# Reshaping a nanobody against an EthD domain protein

The target is an EthD domain-containing protein from the leotiomyceta fungi, possibly one domain of a longer chain: MVYKVMVLAGRKDGITHDYFKSRYEQHMHLMAKLAGDAAPLKHTRWYPKHEGPDDKPVFLAGSPDSMFHDVIAEITCESEEAFGAFVQSLNTDEAKAAIAADEAGFWDRKRQSVVVIGNVEVWEGKEN

The binder is a 124-residue nanobody, which starts as: DVQLVESGGGLVQPGGSLRLSCAYSGSSSSIYVADWYRQAPGKERELVAGIFYDIETGADSTNYADSVKGRFTISRDSAKNTVYLQMNSLKPEDTAVYYCNALVESDDGFYGYWGQGTQVTVSS

The site is mostly helical. One stretch of the target presents Tyr19, Ser22, Arg23, Glu25, Gln26, His29, Leu30 and Lys33, another runs from Ala98 to Gly105, and a loop at Gly14 to Thr16 borders them. The nanobody meets this surface with its three binding loops (CDR1, CDR2 and CDR3) and some of its framework.

Every structure and binding outcome here is a computational prediction, and none comes from measurement. Numbering runs sequentially along each chain, without an antibody scheme. Each design adds its replacements to the binder of the best design so far and is compared with it.

## Val33 to Tyr, Gly50 to Asp, Asp54 to Gln and Phe110 to Trp

The binder's Val33 rests against target Arg23 and Asp102, and its Phe110 against target Leu30 and Lys33. Gly50 grazes target Tyr19, while Asp54 brushes target Ser22 and Gln26.

Predicted affinity falls sharply, and the model cannot place the binder reliably. All four side chains grow, so crowding is plausible, but no single replacement can be blamed.

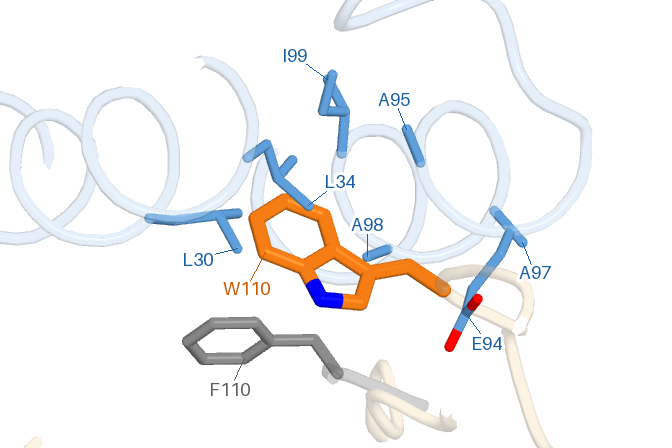
Phe110 to Trp is laid onto the earlier pose near target Leu30, Leu34 and Ala98, with the old side chain gray, the new one orange and target residues blue. Here and below, any dashes link polar atoms that lie close in one sampled model; the text goes by what most predictions agree on, which may be fewer bonds.

## Glu56 to Lys

In CDR2, Glu56 sits close to the target's Glu25, which is also negatively charged.

Predicted binding is stronger, making this the best design so far. Lys56 lies against Glu25 and forms a salt bridge with it. Turning repulsion into attraction probably outweighs the lysine's proximity to the target's positive Arg45.

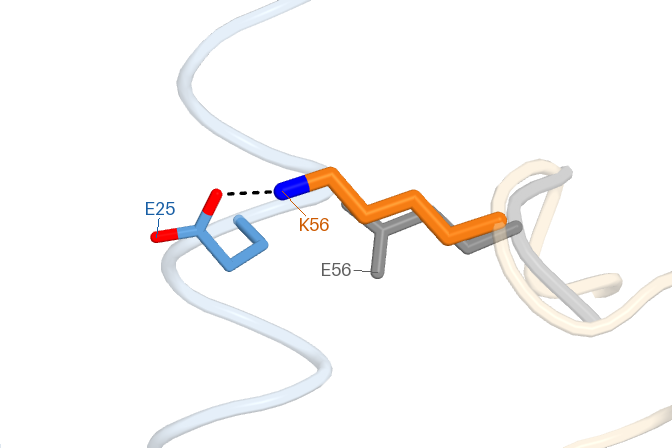
Glu56 to Lys is shown beside target Glu25.

## Asp35 to Lys, Ile55 to Thr, Leu103 to Tyr and Phe110 to Val

Asp35 makes a salt bridge with target Arg23, and Ile55 lightly touches target Gln26 and His29. Leu103 leans on target Ala98 and Asp102, and Phe110 on target Leu30 and Lys33.

This design ranks far worse, with no dependable binding pose. A lysine facing arginine and reshaped hydrophobic contacts in CDR3 are both possible causes.

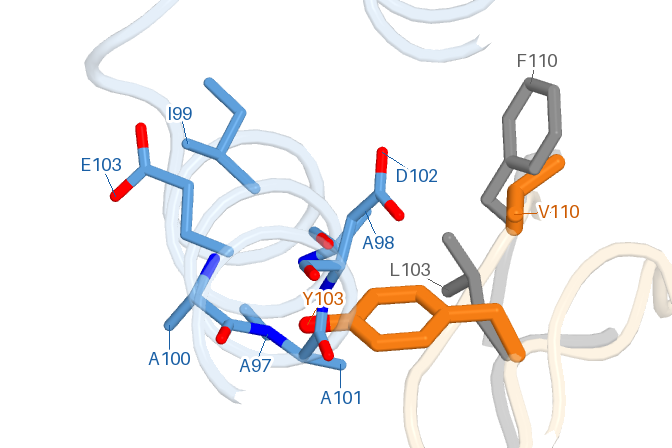
Leu103 to Tyr and Phe110 to Val are laid onto the earlier pose near target Ala98, Ala101 and Asp102.

## Tyr32 to Trp

Tyr32, in CDR1, lies against target Gln26 and Leu30 and hydrogen bonds to their backbone.

The replacement is predicted to boost binding and is carried forward. Trp32 loses those hydrogen bonds but spreads across target Gln26, His29, Leu30 and Lys33, and the binder's Ile55 gains a backbone hydrogen bond to Gln26. Broader coverage of the helix may explain the gain in this setting.

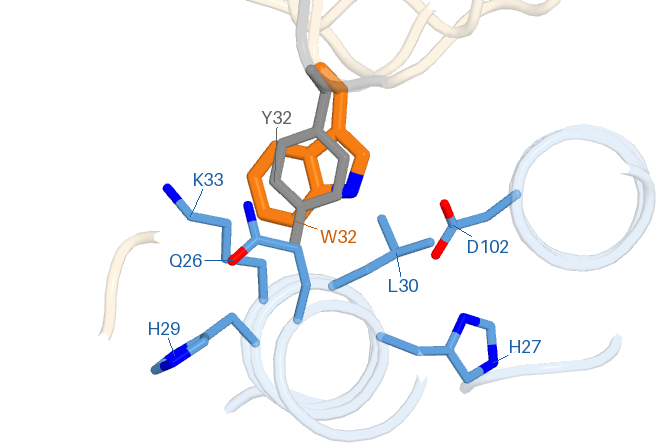
Tyr32 to Trp is shown with target Gln26, His29, Leu30 and Lys33.

## Glu105 to Gln and Phe110 to Tyr

Glu105 lies along target Lys33 and forms a salt bridge with it. Phe110 contacts target Leu30, Lys33 and Ala98.

Predicted binding is much weaker. Gln105 makes no lasting contact, Tyr110 loses Ala98, and the binder's Trp32 slips off target Leu30. Removing the charge could hurt, as could adding a hydroxyl beside a hydrophobic patch, and this design cannot separate the two.

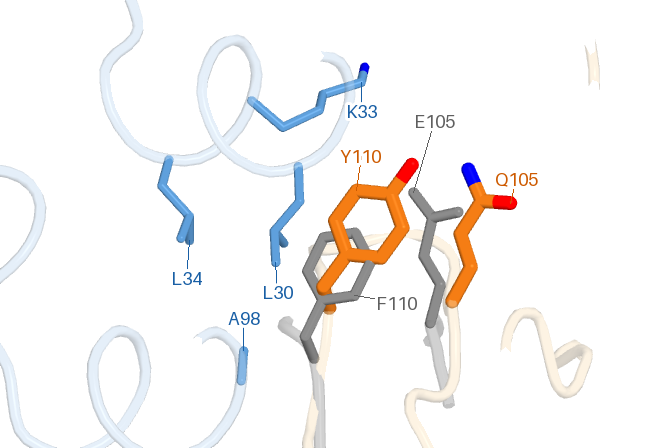
Phe110 to Tyr and Glu105 to Gln appear with target Leu30, Lys33, Leu34 and Ala98.

## Asp35 to Gly

Asp35, at the base of CDR1, pairs with the positive charge of target Arg23.

Predicted affinity falls steeply. Gly35 has no persistent target contact, and Ile55 loses its hydrogen bond to target Gln26. The salt bridge is gone, but its share of the loss is unclear: glycine also leaves an empty space and may loosen the binder's backbone.

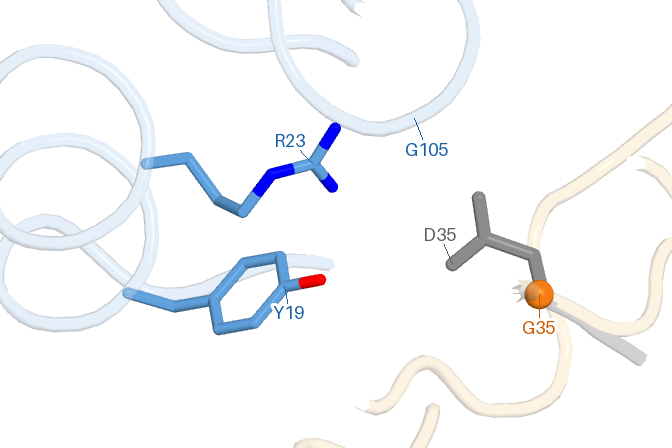
Asp35 to Gly is shown near target Tyr19, Arg23 and Gly105.

## Val33 to Ala and Asp108 to Gln

Val33 touches target Arg23, while Asp108, in CDR3, has no regular partner on the target.

The design ranks about the same, and neither replacement is kept. Ala33 only skims target Arg23 and Asp102, and Gln108 stays clear of the interface. Unless the effects cancel, valine's extra bulk seems to contribute little.

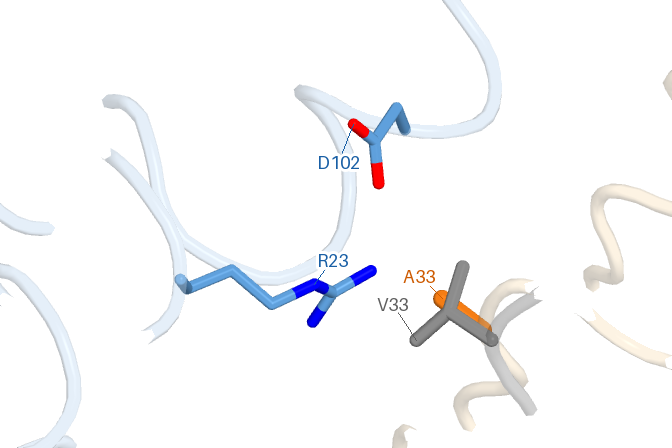
Val33 to Ala is shown with target Arg23 and Asp102.

## Phe52 to Ile

The ring of Phe52, in CDR2, spans target Tyr19, Ser22, Arg23 and Gln26.

The result is inferior by the score. Ile52 no longer reaches Tyr19, and the binder's Tyr53 and Ile55 lose their backbone hydrogen bonds to Gln26. New hydrogen bonds from binder Asp54 and Ser61 to target Ser22 do not compensate. The flat ring probably both covers the helix and positions the loop.

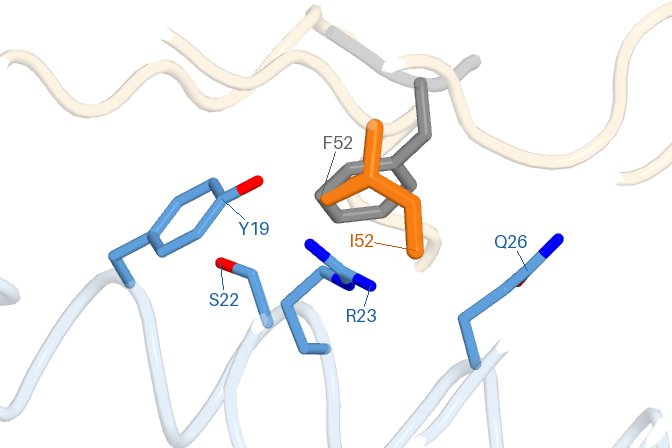
Phe52 to Ile is shown against target Tyr19, Ser22, Arg23 and Gln26.

## Val33 to Lys, Asp35 to Thr, Tyr53 to Ala and Ile55 to Ser

Val33 and Asp35 both meet target Arg23. Tyr53 and Ile55 make backbone hydrogen bonds to target Gln26, and Ile55 also nestles against Gln26 and His29.

These replacements are predicted to diminish binding greatly, and no trustworthy pose emerges. Lys33 may repel the arginine, and the smaller CDR2 side chains may leave that loop unsupported, though neither effect is isolated.

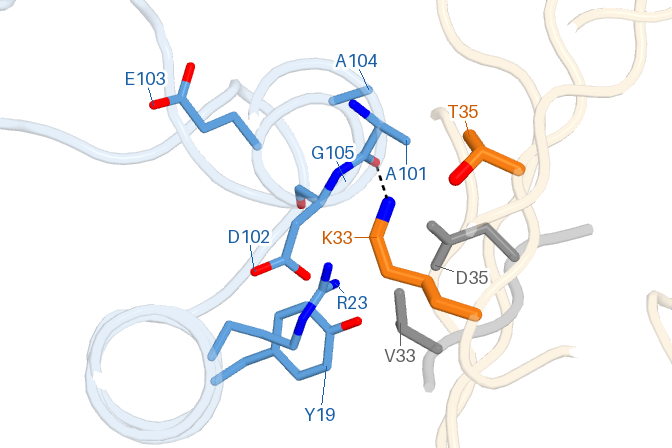
Val33 to Lys and Asp35 to Thr are shown near target Tyr19, Arg23 and Asp102.

## Glu105 to Asp

Glu105 holds target Lys33 through both side-chain packing and a salt bridge.

Predicted binding is weaker. Asp105 keeps the salt bridge but loses the packing. Aspartate is one carbon shorter, which suggests that reach matters here as well as charge.

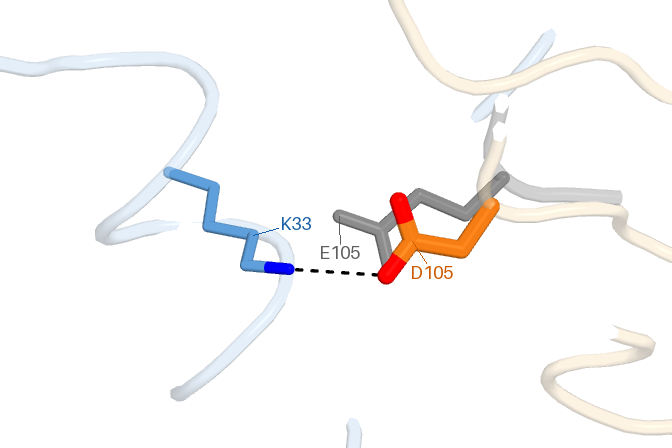
Glu105 to Asp is shown beside target Lys33.

## Trp32 to Val and Leu103 to Lys

Trp32 covers target Gln26, His29, Leu30 and Lys33. Leu103 sits on the other helical stretch, at target Ala98, Ala101 and Asp102.

The pair ranks far worse, and the binder's placement becomes uncertain. Valine offers much less surface than an aromatic ring, and lysine brings a charge close to two alanines. Either could be responsible.

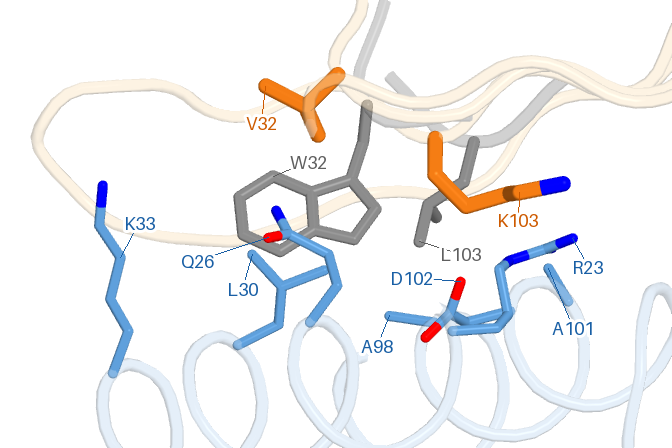
Leu103 to Lys and Trp32 to Val appear with target Gln26, Leu30, Lys33, Ala98 and Asp102.

## Phe110 to Leu

Phe110 bridges the two helical stretches, touching target Leu30 and Lys33 on one and Ala98 on the other.

Predicted affinity falls a long way. Leu110 keeps Leu30 and Lys33 but misses Ala98, and Ile55 again loses its hydrogen bond to target Gln26. Being hydrophobic is apparently not enough, and the position seems to need phenylalanine's particular shape.

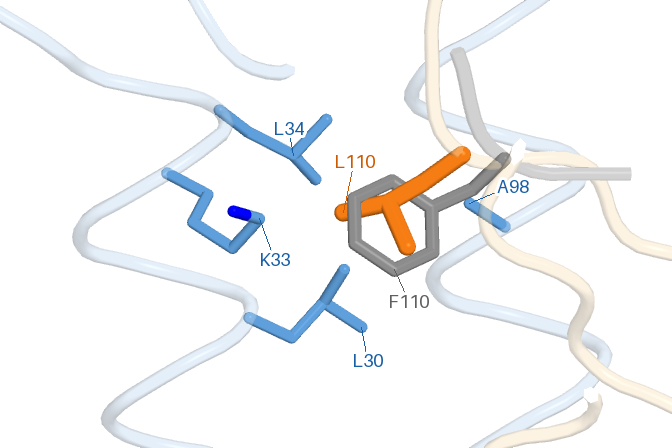
Phe110 to Leu is shown among target Leu30, Lys33, Leu34 and Ala98.

## Asp35 to Thr and Asp54 to Asn

Asp35 supplies the salt bridge to target Arg23, while Asp54 makes only glancing contact with target Ser22 and Gln26.

Predicted affinity rises, and this becomes the best design so far. Thr35 merely brushes Arg23, and Asn54 touches as lightly as its predecessor. In the binder's framework, Leu47 now meets target Ile15 and Asn63 hydrogen bonds to the backbone of target Thr16, although Leu103 loses target Ala98.

The salt bridge is therefore dispensable in this combination. Threonine may preserve support that glycine could not, and the framework contacts may help, but neither replacement can take the credit alone.

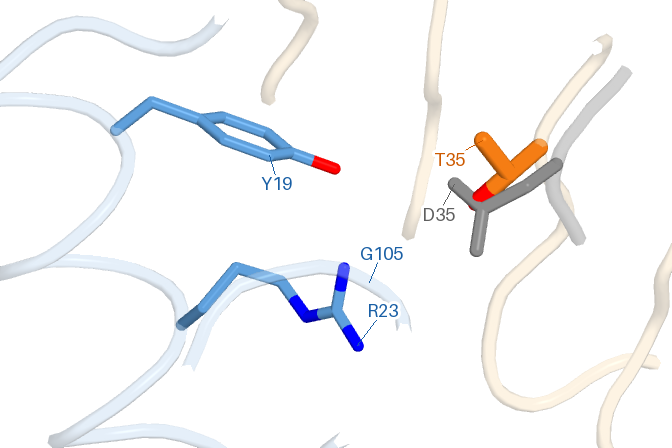
Asp35 to Thr is shown near target Tyr19, Arg23 and Gly105.

## Ile55 to Phe

Ile55 fits against target Gln26 and His29 and makes a backbone hydrogen bond to Gln26.

The replacement is predicted to diminish binding. Phe55 keeps the same partners and the same hydrogen bond, so the contacts do not explain the loss.

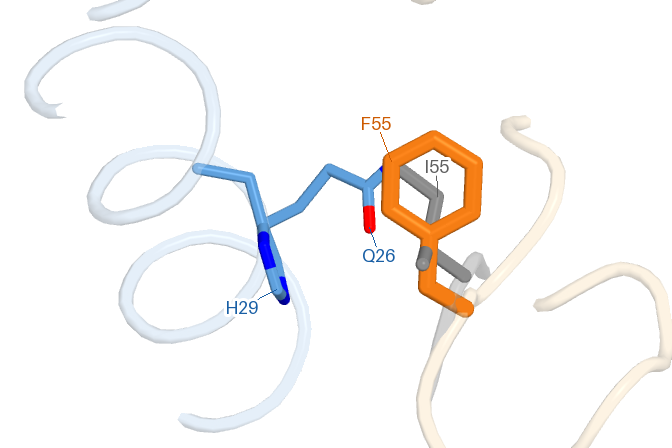
Ile55 to Phe is shown with target Gln26 and His29.

## Ser29 to Gly, Trp32 to Tyr, Tyr53 to Trp and Val104 to Ile

Trp32 now lies across target Gln26, His29 and Leu30, and Tyr53 makes its backbone hydrogen bond to Gln26. The binder's Ser29 and Val104 make no sustained contact.

This combination is superior by the score, and all four replacements are kept. Tyr32 covers the same three residues while regaining a hydrogen bond to the Gln26 backbone. Trp53 preserves its predecessor's bond, Gly29 and Ile104 stay off the target, and Glu105 gains a hydrogen bond to target His29. The added bonds may account for the gain, but this does not show that tyrosine alone beats tryptophan at position 32.

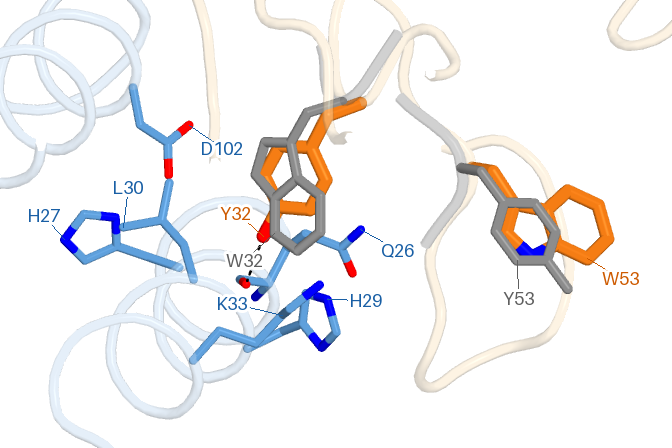
Trp32 to Tyr and Tyr53 to Trp are shown with target Gln26, His29, Leu30 and Lys33.

## Phe52 to Trp, Lys56 to Glu, Phe110 to Thr and Gly112 to Arg

Phe52 covers target Tyr19, Ser22, Arg23 and Gln26, and Lys56 pairs with target Glu25. Phe110 rests on target Leu30 and Lys33, while Gly112 just reaches target Ala101.

Predicted binding is far weaker, and the model finds no convincing pose. Restoring a negative charge beside Glu25 and removing the ring at 110 both echo earlier unfavorable results, though the added bulk at 52 and 112 may contribute too.

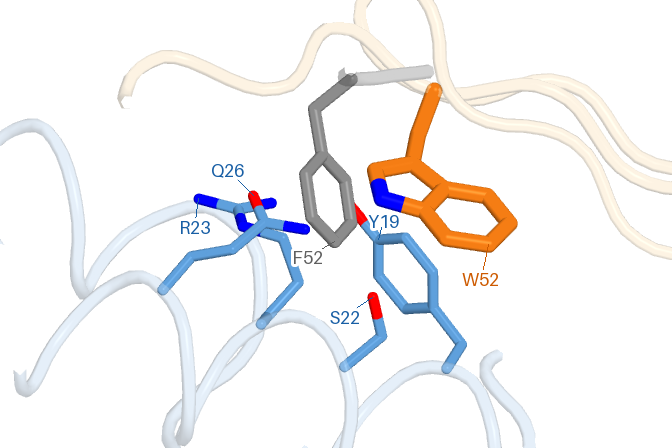
Phe52 to Trp is shown near target Tyr19, Ser22, Arg23 and Gln26.

## The best design overall

The best design carries Ser29 to Gly, Asp35 to Thr, Tyr53 to Trp, Asp54 to Asn, Glu56 to Lys and Val104 to Ile, with position 32 back at tyrosine. It ranks far better than the start, and its interface is predicted with confidence.

Its sequence is: DVQLVESGGGLVQPGGSLRLSCAYSGSSGSIYVATWYRQAPGKERELVAGIFWNIKTGADSTNYADSVKGRFTISRDSAKNTVYLQMNSLKPEDTAVYYCNALIESDDGFYGYWGQGTQVTVSS

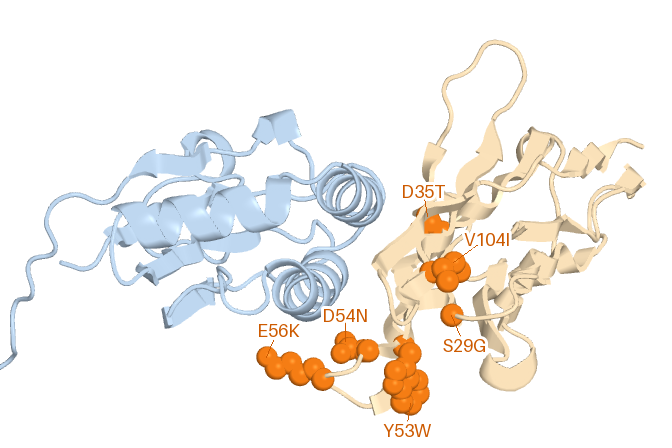
The whole final complex shows the target in pale blue and the binder in pale orange, with side chains that differ from the start as orange spheres.

## What this target wants from a binder

The predictions favor aromatic side chains along the target helix from Tyr19 to Lys33: phenylalanine at binder positions 52 and 110, and tyrosine or tryptophan at 32. Isoleucine is preferred to phenylalanine at 55, and the backbone at 53 and 55 holds target Gln26. Leu103 meets the target's other helical stretch, while framework Leu47 and Asn63 engage the loop around target Ile15.

They also favor two matched charges, Lys56 opposite target Glu25 and the full length of Glu105 opposite target Lys33. Opposite target Arg23, position 35 can do without a charge, at least as threonine alongside Asn54.

The predictions argue against an acid at 56, glycine at 35, a shorter acid at 105, and aliphatic stand-ins for either phenylalanine. Designs with lysine at 33, 35 or 103 also rank far worse, though always with other replacements that could share the blame.